# Tuning a nanobody against a Parabacteroides DUF4248 protein

The surface this nanobody covers is mostly helical, a mix of aromatic, aliphatic and charged side chains bordered by loops. It belongs to a DUF4248 domain-containing protein from Parabacteroides, and the sequence used here may be just one domain of that protein. Every structure and outcome below is a prediction, with no binding measurements behind it.

Target sequence: MTYNNENGTIRPRTFSNLELGCLYCPHLTPAMASRRLKEWIIYNPTLVEMLKESGWNPRNRIYTPHQVACIFKILGEP

Starting nanobody: QVQLVESGGSLVQPGGSLRLSCAASGRTSSINTMGWFRQAPGKEREFVAAIDWRGGSTNYADSAKGRFTLSRDNTKNTVYLQMNSLKPDDTAVYYCAALVIRGRRAPGPAADYWGQGTQVTVSS

Residues are numbered sequentially along each chain, without an antibody numbering scheme. A script chooses the mutations, and each variant is built on and compared with the best design so far, called the working design.

## 1. P109S

Problem: The binder's Pro109, in CDR3, rests against the target's Tyr24, Trp40 and Leu75. Is the binder improved by P109S?

Solution: It appears not; predicted binding hardly changes, so the proline stays. Ser109 gives up those contacts and hydrogen bonds to the backbone of the target's Glu77. The polar gain may roughly offset the lost packing.

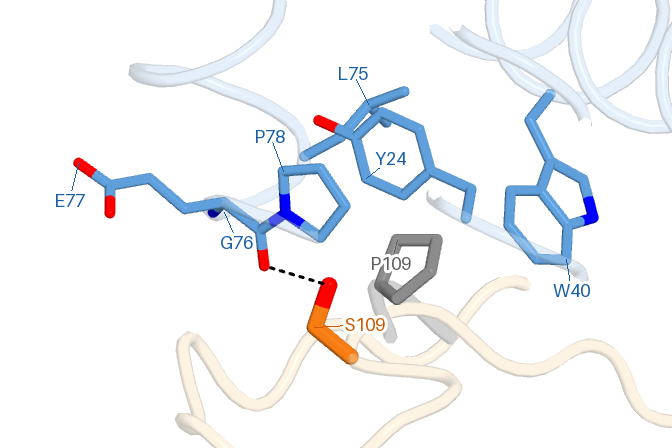
P109S near the target's Tyr24, Trp40, Leu75 and Glu77, with the old side chain in gray, the new one in orange and target residues in blue. These views use one predicted model apiece and draw its polar contacts as dashes; some don't hold up in repeat predictions, and the text doesn't count them.

## 2. T58F

Problem: Thr58, in the binder's CDR2, only grazes the target's Pro45. Will T58F let the binder engage the target more strongly?

Solution: No, less strongly, according to the prediction, and the variant is dropped. The complex cannot be modelled reliably. So slight an original contact does little to explain the loss, though a bulky ring might disturb CDR2.

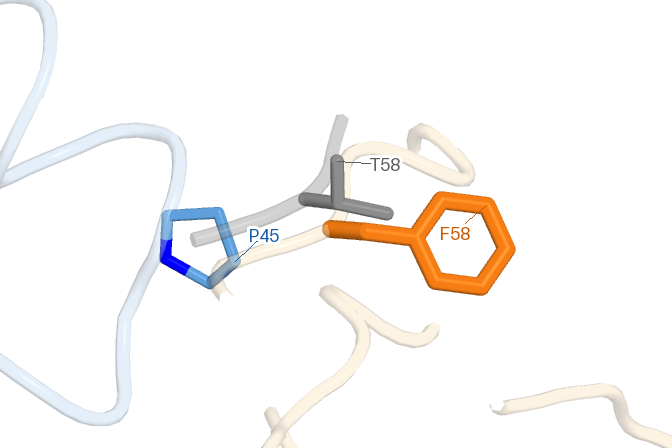
T58F beside the target's Pro45.

## 3. G35I/D52L/S57H

Problem: The binder's Gly35, in CDR1, hydrogen bonds through its backbone to the target's Tyr43. In CDR2, Asp52 lies against the target's Pro45 and hydrogen bonds to Thr46, while Ser57 brushes Pro45 and Glu49. Is G35I/D52L/S57H expected to increase affinity?

Solution: No; a large decrease is expected, and no dependable binding geometry emerges. Leucine cannot make aspartate's side-chain hydrogen bond, and isoleucine may crowd the target's Tyr43. Either could matter, but the mutations are not tested separately.

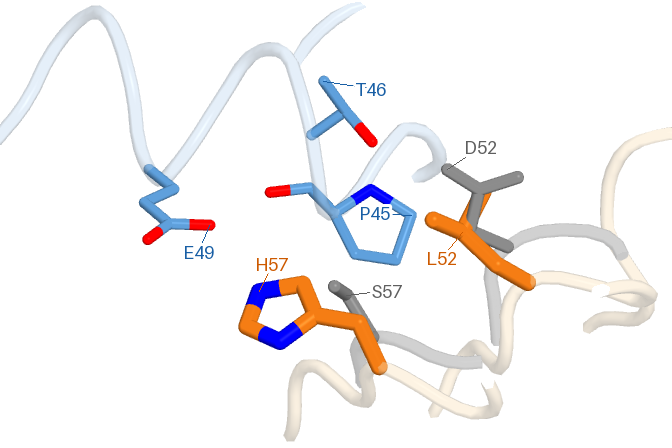
D52L and S57H with the target's Pro45, Thr46 and Glu49.

## 4. A50L/I51W/T58Y

Problem: In the binder's CDR2, Ala50 sits against the target's Tyr43, while Ile51 and Thr58 make glancing contact with Pro45. Does A50L/I51W/T58Y make a better binder than the working design?

Solution: No, it is predicted to be a far poorer one, and its placement on the target is uncertain. All three side chains grow, so crowding is a plausible cause. An aromatic residue at binder position 58 again accompanies a loss.

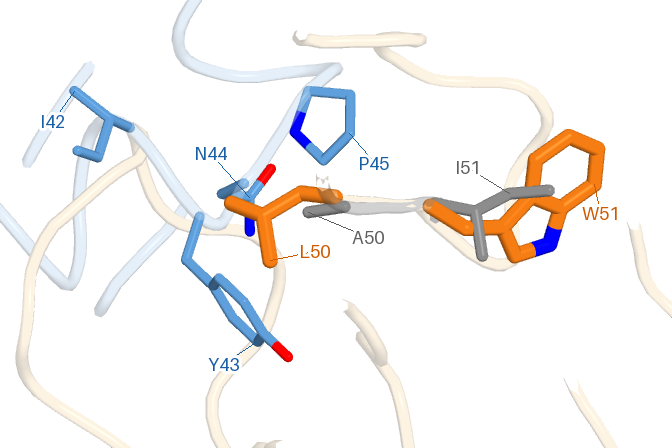
A50L and I51W, laid onto the earlier design's pose, near the target's Ile42, Tyr43, Asn44 and Pro45.

## 5. D112T

Problem: Asp112, in the binder's CDR3, forms a salt bridge with the target's Arg36. What's the likely effect of D112T?

Solution: Likely a loss in binding, so the aspartate stays. Thr112 merely skims the target's Trp40, and the salt bridge is gone. The binder's Arg45 also no longer sits close to the like-charged Arg36, but any relief seems too small to compensate. This single change suggests that negative charge matters here.

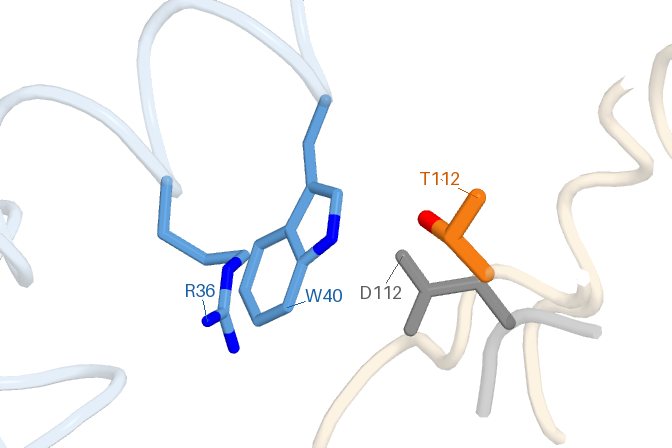
D112T with the target's Arg36 and Trp40.

## 6. P109E

Problem: The binder's Pro109 still contacts the target's Tyr24, Trp40 and Leu75. Is the binder improved by P109E?

Solution: It appears not; predicted binding worsens, and the model cannot settle on an arrangement. Serine is tolerated here, so losing proline is unlikely to be the whole story. A charged carboxylate may be costly to shield from water among these largely nonpolar neighbors.

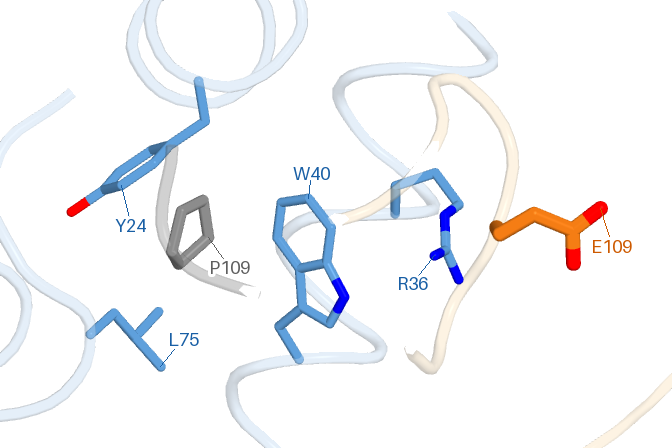
P109E, laid onto the earlier design's pose, among the target's Tyr24, Arg36, Trp40 and Leu75.

## 7. L99Y/D112R

Problem: In the binder's CDR3, Leu99 nestles against the target's Trp40 and Tyr43, and Asp112 pairs with Arg36. Will L99Y/D112R let the binder engage the target more strongly?

Solution: No, far less strongly in the prediction, with no trustworthy model of the complex. Arg112 would face the target's Arg36 with the same charge, and tyrosine may be too large for the leucine's space. Their shares of the loss are unknown.

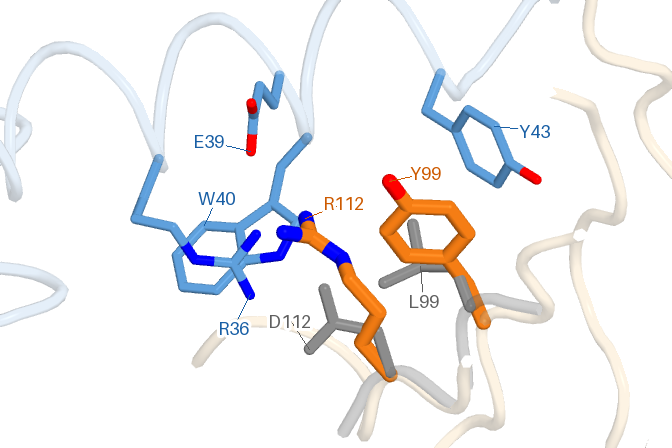
L99Y and D112R, laid onto the earlier design's pose, with the target's Arg36, Glu39, Trp40 and Tyr43.

## 8. A106G

Problem: Ala106, in the binder's CDR3, has no lasting contact with the target. Is A106G expected to increase affinity?

Solution: Yes, an increase is expected, and this variant becomes the working design. Gly106 makes only faint contact with the target's Glu77, too little to explain the gain. Glycine allows backbone angles that alanine disfavors, which may help the loop settle.

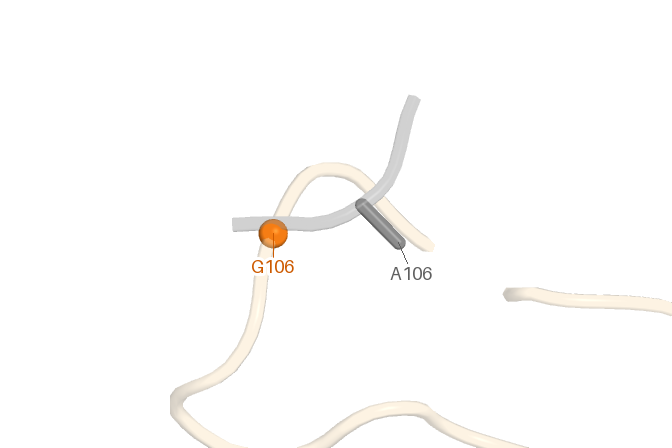
A106G, with no target residue close enough to be drawn.

## 9. A110I/D112E

Problem: In the working design's CDR3, Ala110 makes no steady target contact, while Asp112 has its salt bridge to the target's Arg36 and a hydrogen bond to Trp40. Does A110I/D112E make a better binder?

Solution: Yes, it is predicted to be the better binder, and both mutations are kept. Ile110 fits against the target's Trp40 and Leu75, and Glu112 preserves the aspartate's interactions. Elsewhere, the binder's Thr33 shifts its packing from the target's Tyr43 to Asn44, Asn32 loses its hydrogen bond to Asn44, and Pro109 leaves Trp40. Better coverage of a hydrophobic patch is a plausible reason, although the gain belongs to the pair.

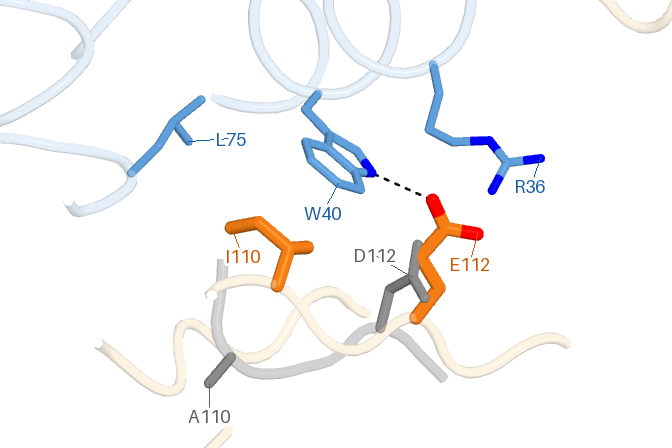
A110I and D112E with the target's Arg36, Trp40 and Leu75.

## 10. T33N/P109N/A111I

Problem: The binder's Thr33, in CDR1, hydrogen bonds to the backbone of the target's Tyr43 and leans on Asn44. In CDR3, Pro109 now contacts the target's Tyr24, and Ala111 has no steady partner. What's the likely effect of T33N/P109N/A111I?

Solution: Likely a gain in binding, and all three mutations join the working design. Asn33 lies against the target's Tyr43 and Asn44 and hydrogen bonds to the latter. Asn109 bonds to the backbone of the target's Leu75, while Ile111 makes no regular contact.

Nearby, the binder's Arg105 now reaches the target's Gly8 and Glu77, and Gly106 forms a backbone-to-backbone hydrogen bond with Glu77. CDR3 may be better seated, but no single mutation can be credited.

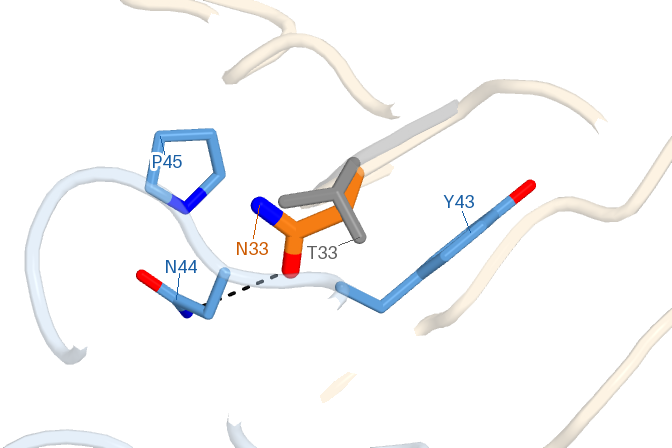
T33N with the target's Tyr43, Asn44 and Pro45.

## 11. D52L/E112Y

Problem: The binder's Asp52 touches the target's Pro45 and hydrogen bonds to both the side chain and backbone of Thr46. The binder's Glu112 holds the target's Arg36 and Trp40. Is the binder improved by D52L/E112Y?

Solution: It appears not; predicted binding worsens sharply. Leu52 only grazes the target's Pro45 and Thr46, and Tyr112 lies against Trp40 and Tyr43 without a salt bridge. The binder's Ala97 also loses its packing with the target's Tyr43, and Arg105 its bond to Gly8. The new aromatic contacts apparently cannot replace the lost polar ones.

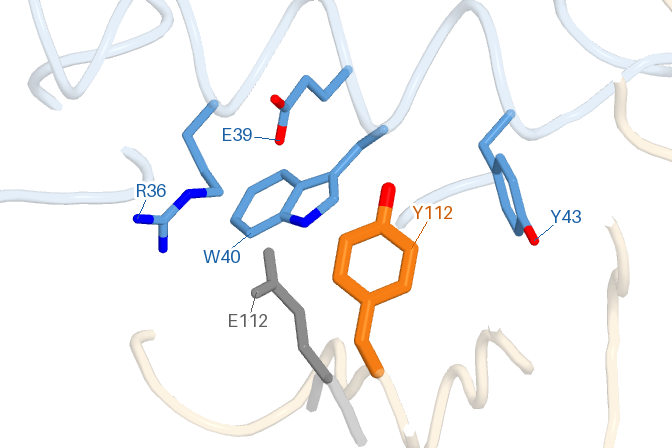
E112Y with the target's Arg36, Glu39, Trp40 and Tyr43.

## 12. S57A/R105K

Problem: The binder's Ser57 brushes the target's Pro45 and Glu49. Arg105, in CDR3, lies against the target's Gly8 and Glu77 and hydrogen bonds to the Gly8 backbone. Will S57A/R105K let the binder engage the target more strongly?

Solution: No, about as strongly in the prediction, so the working design stands. Ala57 still skims the target's Pro45. Lys105 hydrogen bonds to the target's Thr9 and forms a salt bridge with Glu77, which may simply exchange one set of modest interactions for another.

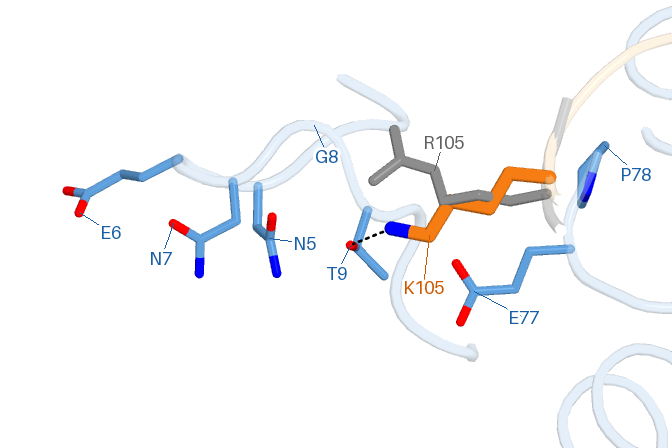
R105K near the target's Gly8, Thr9 and Glu77.

## 13. R104N/G106F/N109F

Problem: In the binder's CDR3, Arg104 lightly touches the target's Gly76 and Glu77, Gly106 bonds to the Glu77 backbone, and Asn109 bonds to the Leu75 backbone. Is R104N/G106F/N109F expected to increase affinity?

Solution: No; no real change is expected, and the mutations are not kept. Asn104 and Phe109 find no steady partners, Phe106 grazes the target's Asn7, Glu77 and Pro78, and the binder's Arg105 lets go of Gly8 and Glu77. The contacts do not explain why this costs so little. This stretch may be adaptable, and glycine is evidently not essential at binder position 106 in this combination.

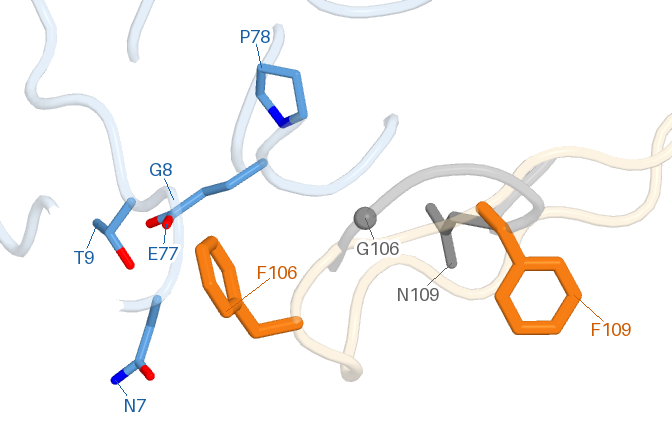
G106F and N109F, with the old binder laid onto the new pose, near the target's Asn7, Glu77 and Pro78.

## 14. D52P/R105G

Problem: The binder's Asp52 engages the target's Pro45 and Thr46, while Arg105 engages Gly8 and Glu77. Does D52P/R105G make a better binder than the working design?

Solution: No, it is predicted to be a poorer one. Pro52 keeps contact with the target's Pro45 but loses the hydrogen bonding to Thr46, and Gly105 just brushes Gly76. The binder's Asn33 also loses its bond to the target's Asn44. Weaker polar anchoring is a likely cause, though either mutation could contribute.

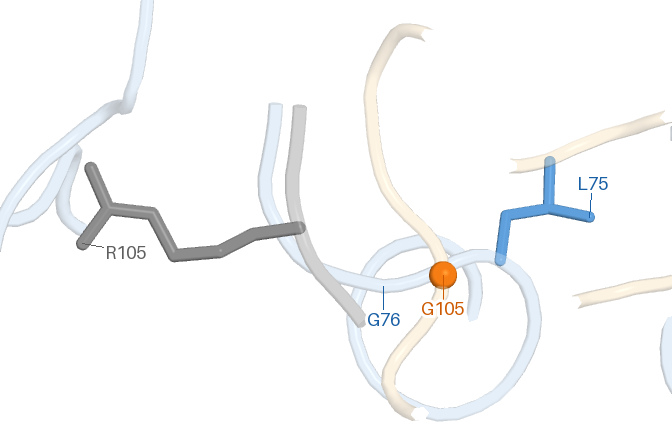
R105G, with the old binder laid onto the new pose, near the target's Leu75 and Gly76.

## 15. R105N

Problem: The binder's Arg105 spans the target's Gly8 and Glu77, hydrogen bonding to the backbone of the former. What's the likely effect of R105N?

Solution: Likely no real change in binding, so the arginine stays. Asn105 remains against the target's Glu77 and hydrogen bonds to its backbone instead. Positive charge appears dispensable here.

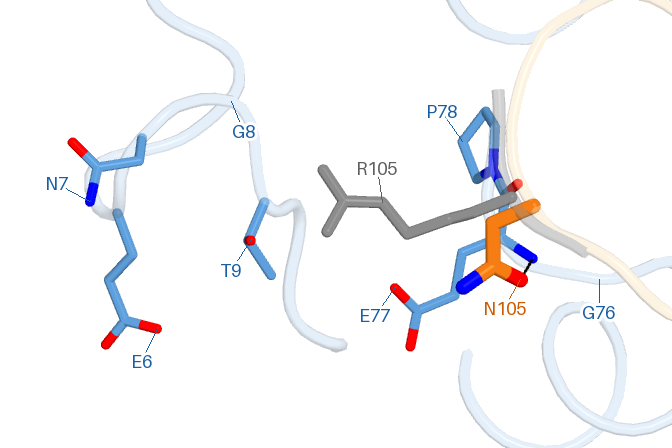
R105N near the target's Gly8, Gly76 and Glu77.

## 16. I51L/D52Q/N59L

Problem: In the binder's CDR2, Ile51 grazes the target's Pro45, and Asp52 engages Pro45 and Thr46. Asn59 hydrogen bonds to the backbone of the target's Ile42 and touches Pro45 and Val48. Is the binder improved by I51L/D52Q/N59L?

Solution: It appears not; predicted binding worsens. Leu51 and Gln52 keep their predecessors' contacts, including the hydrogen bonding to the target's Thr46. Leu59 sits against the target's Ile42, Pro45 and Val48 but cannot make the backbone bond. That loss is a reasonable suspect, although the different length and charge of Gln52 could also matter.

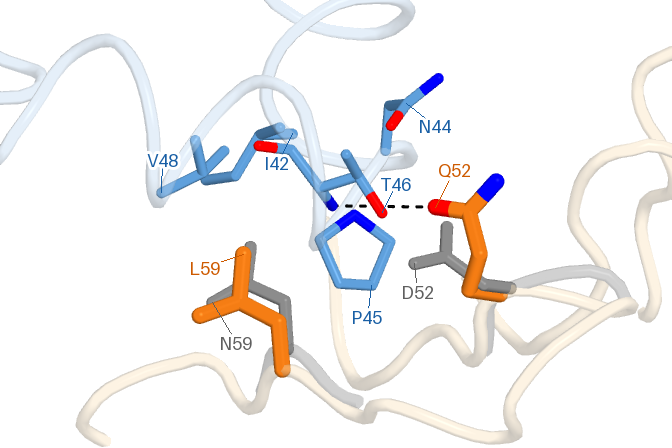
D52Q and N59L with the target's Ile42, Pro45, Thr46 and Val48.

## 17. R105D

Problem: The binder's Arg105 still lies along the target's Gly8 and Glu77. Will R105D let the binder engage the target more strongly?

Solution: No, predicted binding is about as strong, and the working design is unchanged. Asp105 rests against the target's Glu77 and hydrogen bonds to its backbone despite their like charges. With lysine, asparagine and aspartate all tolerated, charge seems to count for little here, perhaps because water screens it.

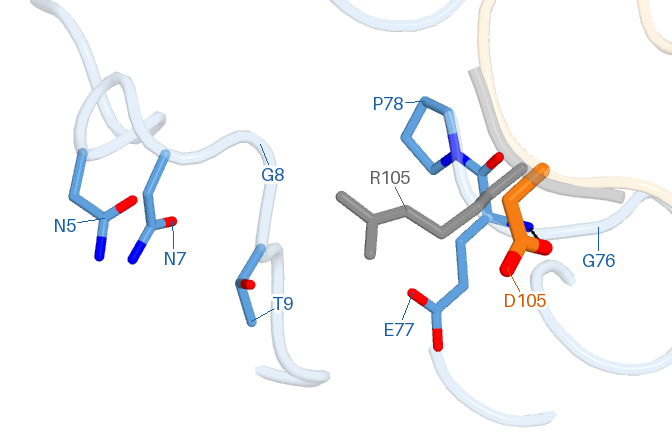
R105D near the target's Gly8, Gly76 and Glu77.

## 18. N33V/G35K/D52V

Problem: The binder's Asn33 contacts the target's Tyr43 and hydrogen bonds to Asn44, Gly35 bonds through its backbone to Tyr43, and Asp52 engages Pro45 and Thr46. Is N33V/G35K/D52V expected to increase affinity?

Solution: No; a large decrease is expected, and the variant is discarded. No reliable complex emerges. The valines cannot form side-chain hydrogen bonds, and lysine may crowd the target's Tyr43, but their effects cannot be separated.

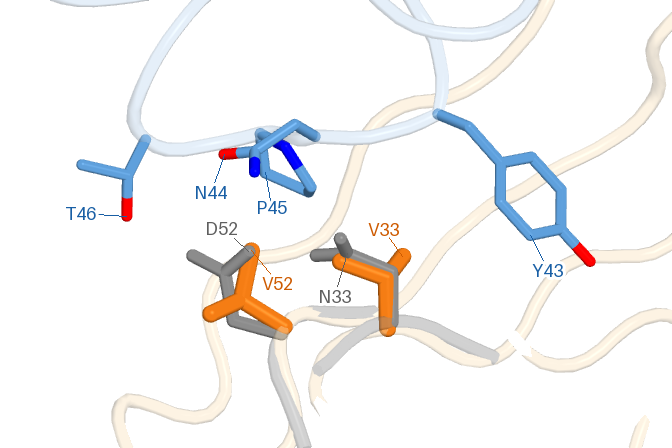
N33V and D52V, laid onto the earlier design's pose, with the target's Tyr43, Asn44, Pro45 and Thr46.

## What this target wants from a binder

The best design is variant 10, which carries T33N/A106G/P109N/A110I/A111I/D112E. It is predicted to bind far better than the starting nanobody, with a confidently modelled interface.

Final sequence: QVQLVESGGSLVQPGGSLRLSCAASGRTSSINNMGWFRQAPGKEREFVAAIDWRGGSTNYADSAKGRFTLSRDNTKNTVYLQMNSLKPDDTAVYYCAALVIRGRRGPGNIIEYWGQGTQVTVSS

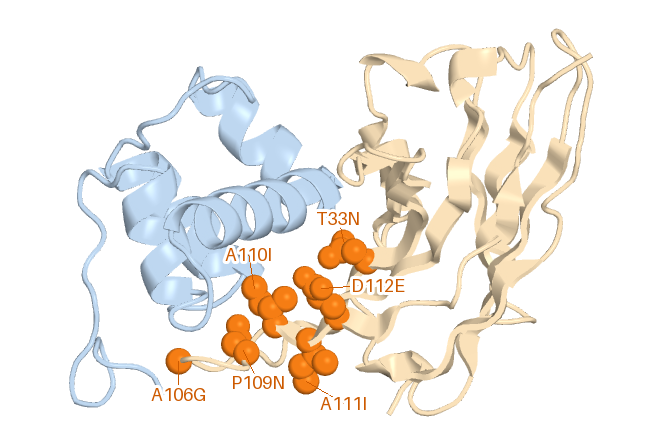
The final complex, with the target in pale blue, the binder in pale orange and side chains that differ from the start as orange spheres.

The modelled interface centers on the target's Tyr43, surrounded by the binder's Asn33, Phe37, Phe47, Ala50, Ala97 and Leu99, with backbone hydrogen bonds from Gly35, Trp36 and Ala97. The predictions favor keeping binder positions 35 and 50 small and 99 as leucine, though the evidence comes from combined mutations. Framework residues Glu44 and Arg45, never varied, form salt bridges with the target's Arg35 and Glu39.

In CDR3, the predictions favor an acidic residue at 112, facing the target's Arg36, and an aliphatic one such as Ile110 against Trp40 and Leu75. Glycine at binder position 106 improves on alanine. Position 105 accepts polar residues of either charge or none, and 109 accepts several uncharged residues.

Along the target's Ile42 to Thr46, the predictions favor short hydrogen-bonding side chains: the binder's Asn33, Asp52 and Asn59. Every variant that replaces Asp52 fares worse, although each carries other mutations too. The changes to avoid in the binder, on these predictions, are nonpolar replacements for those polar anchors, aromatic bulk at 58, glutamate at 109 and loss of the negative charge at 112.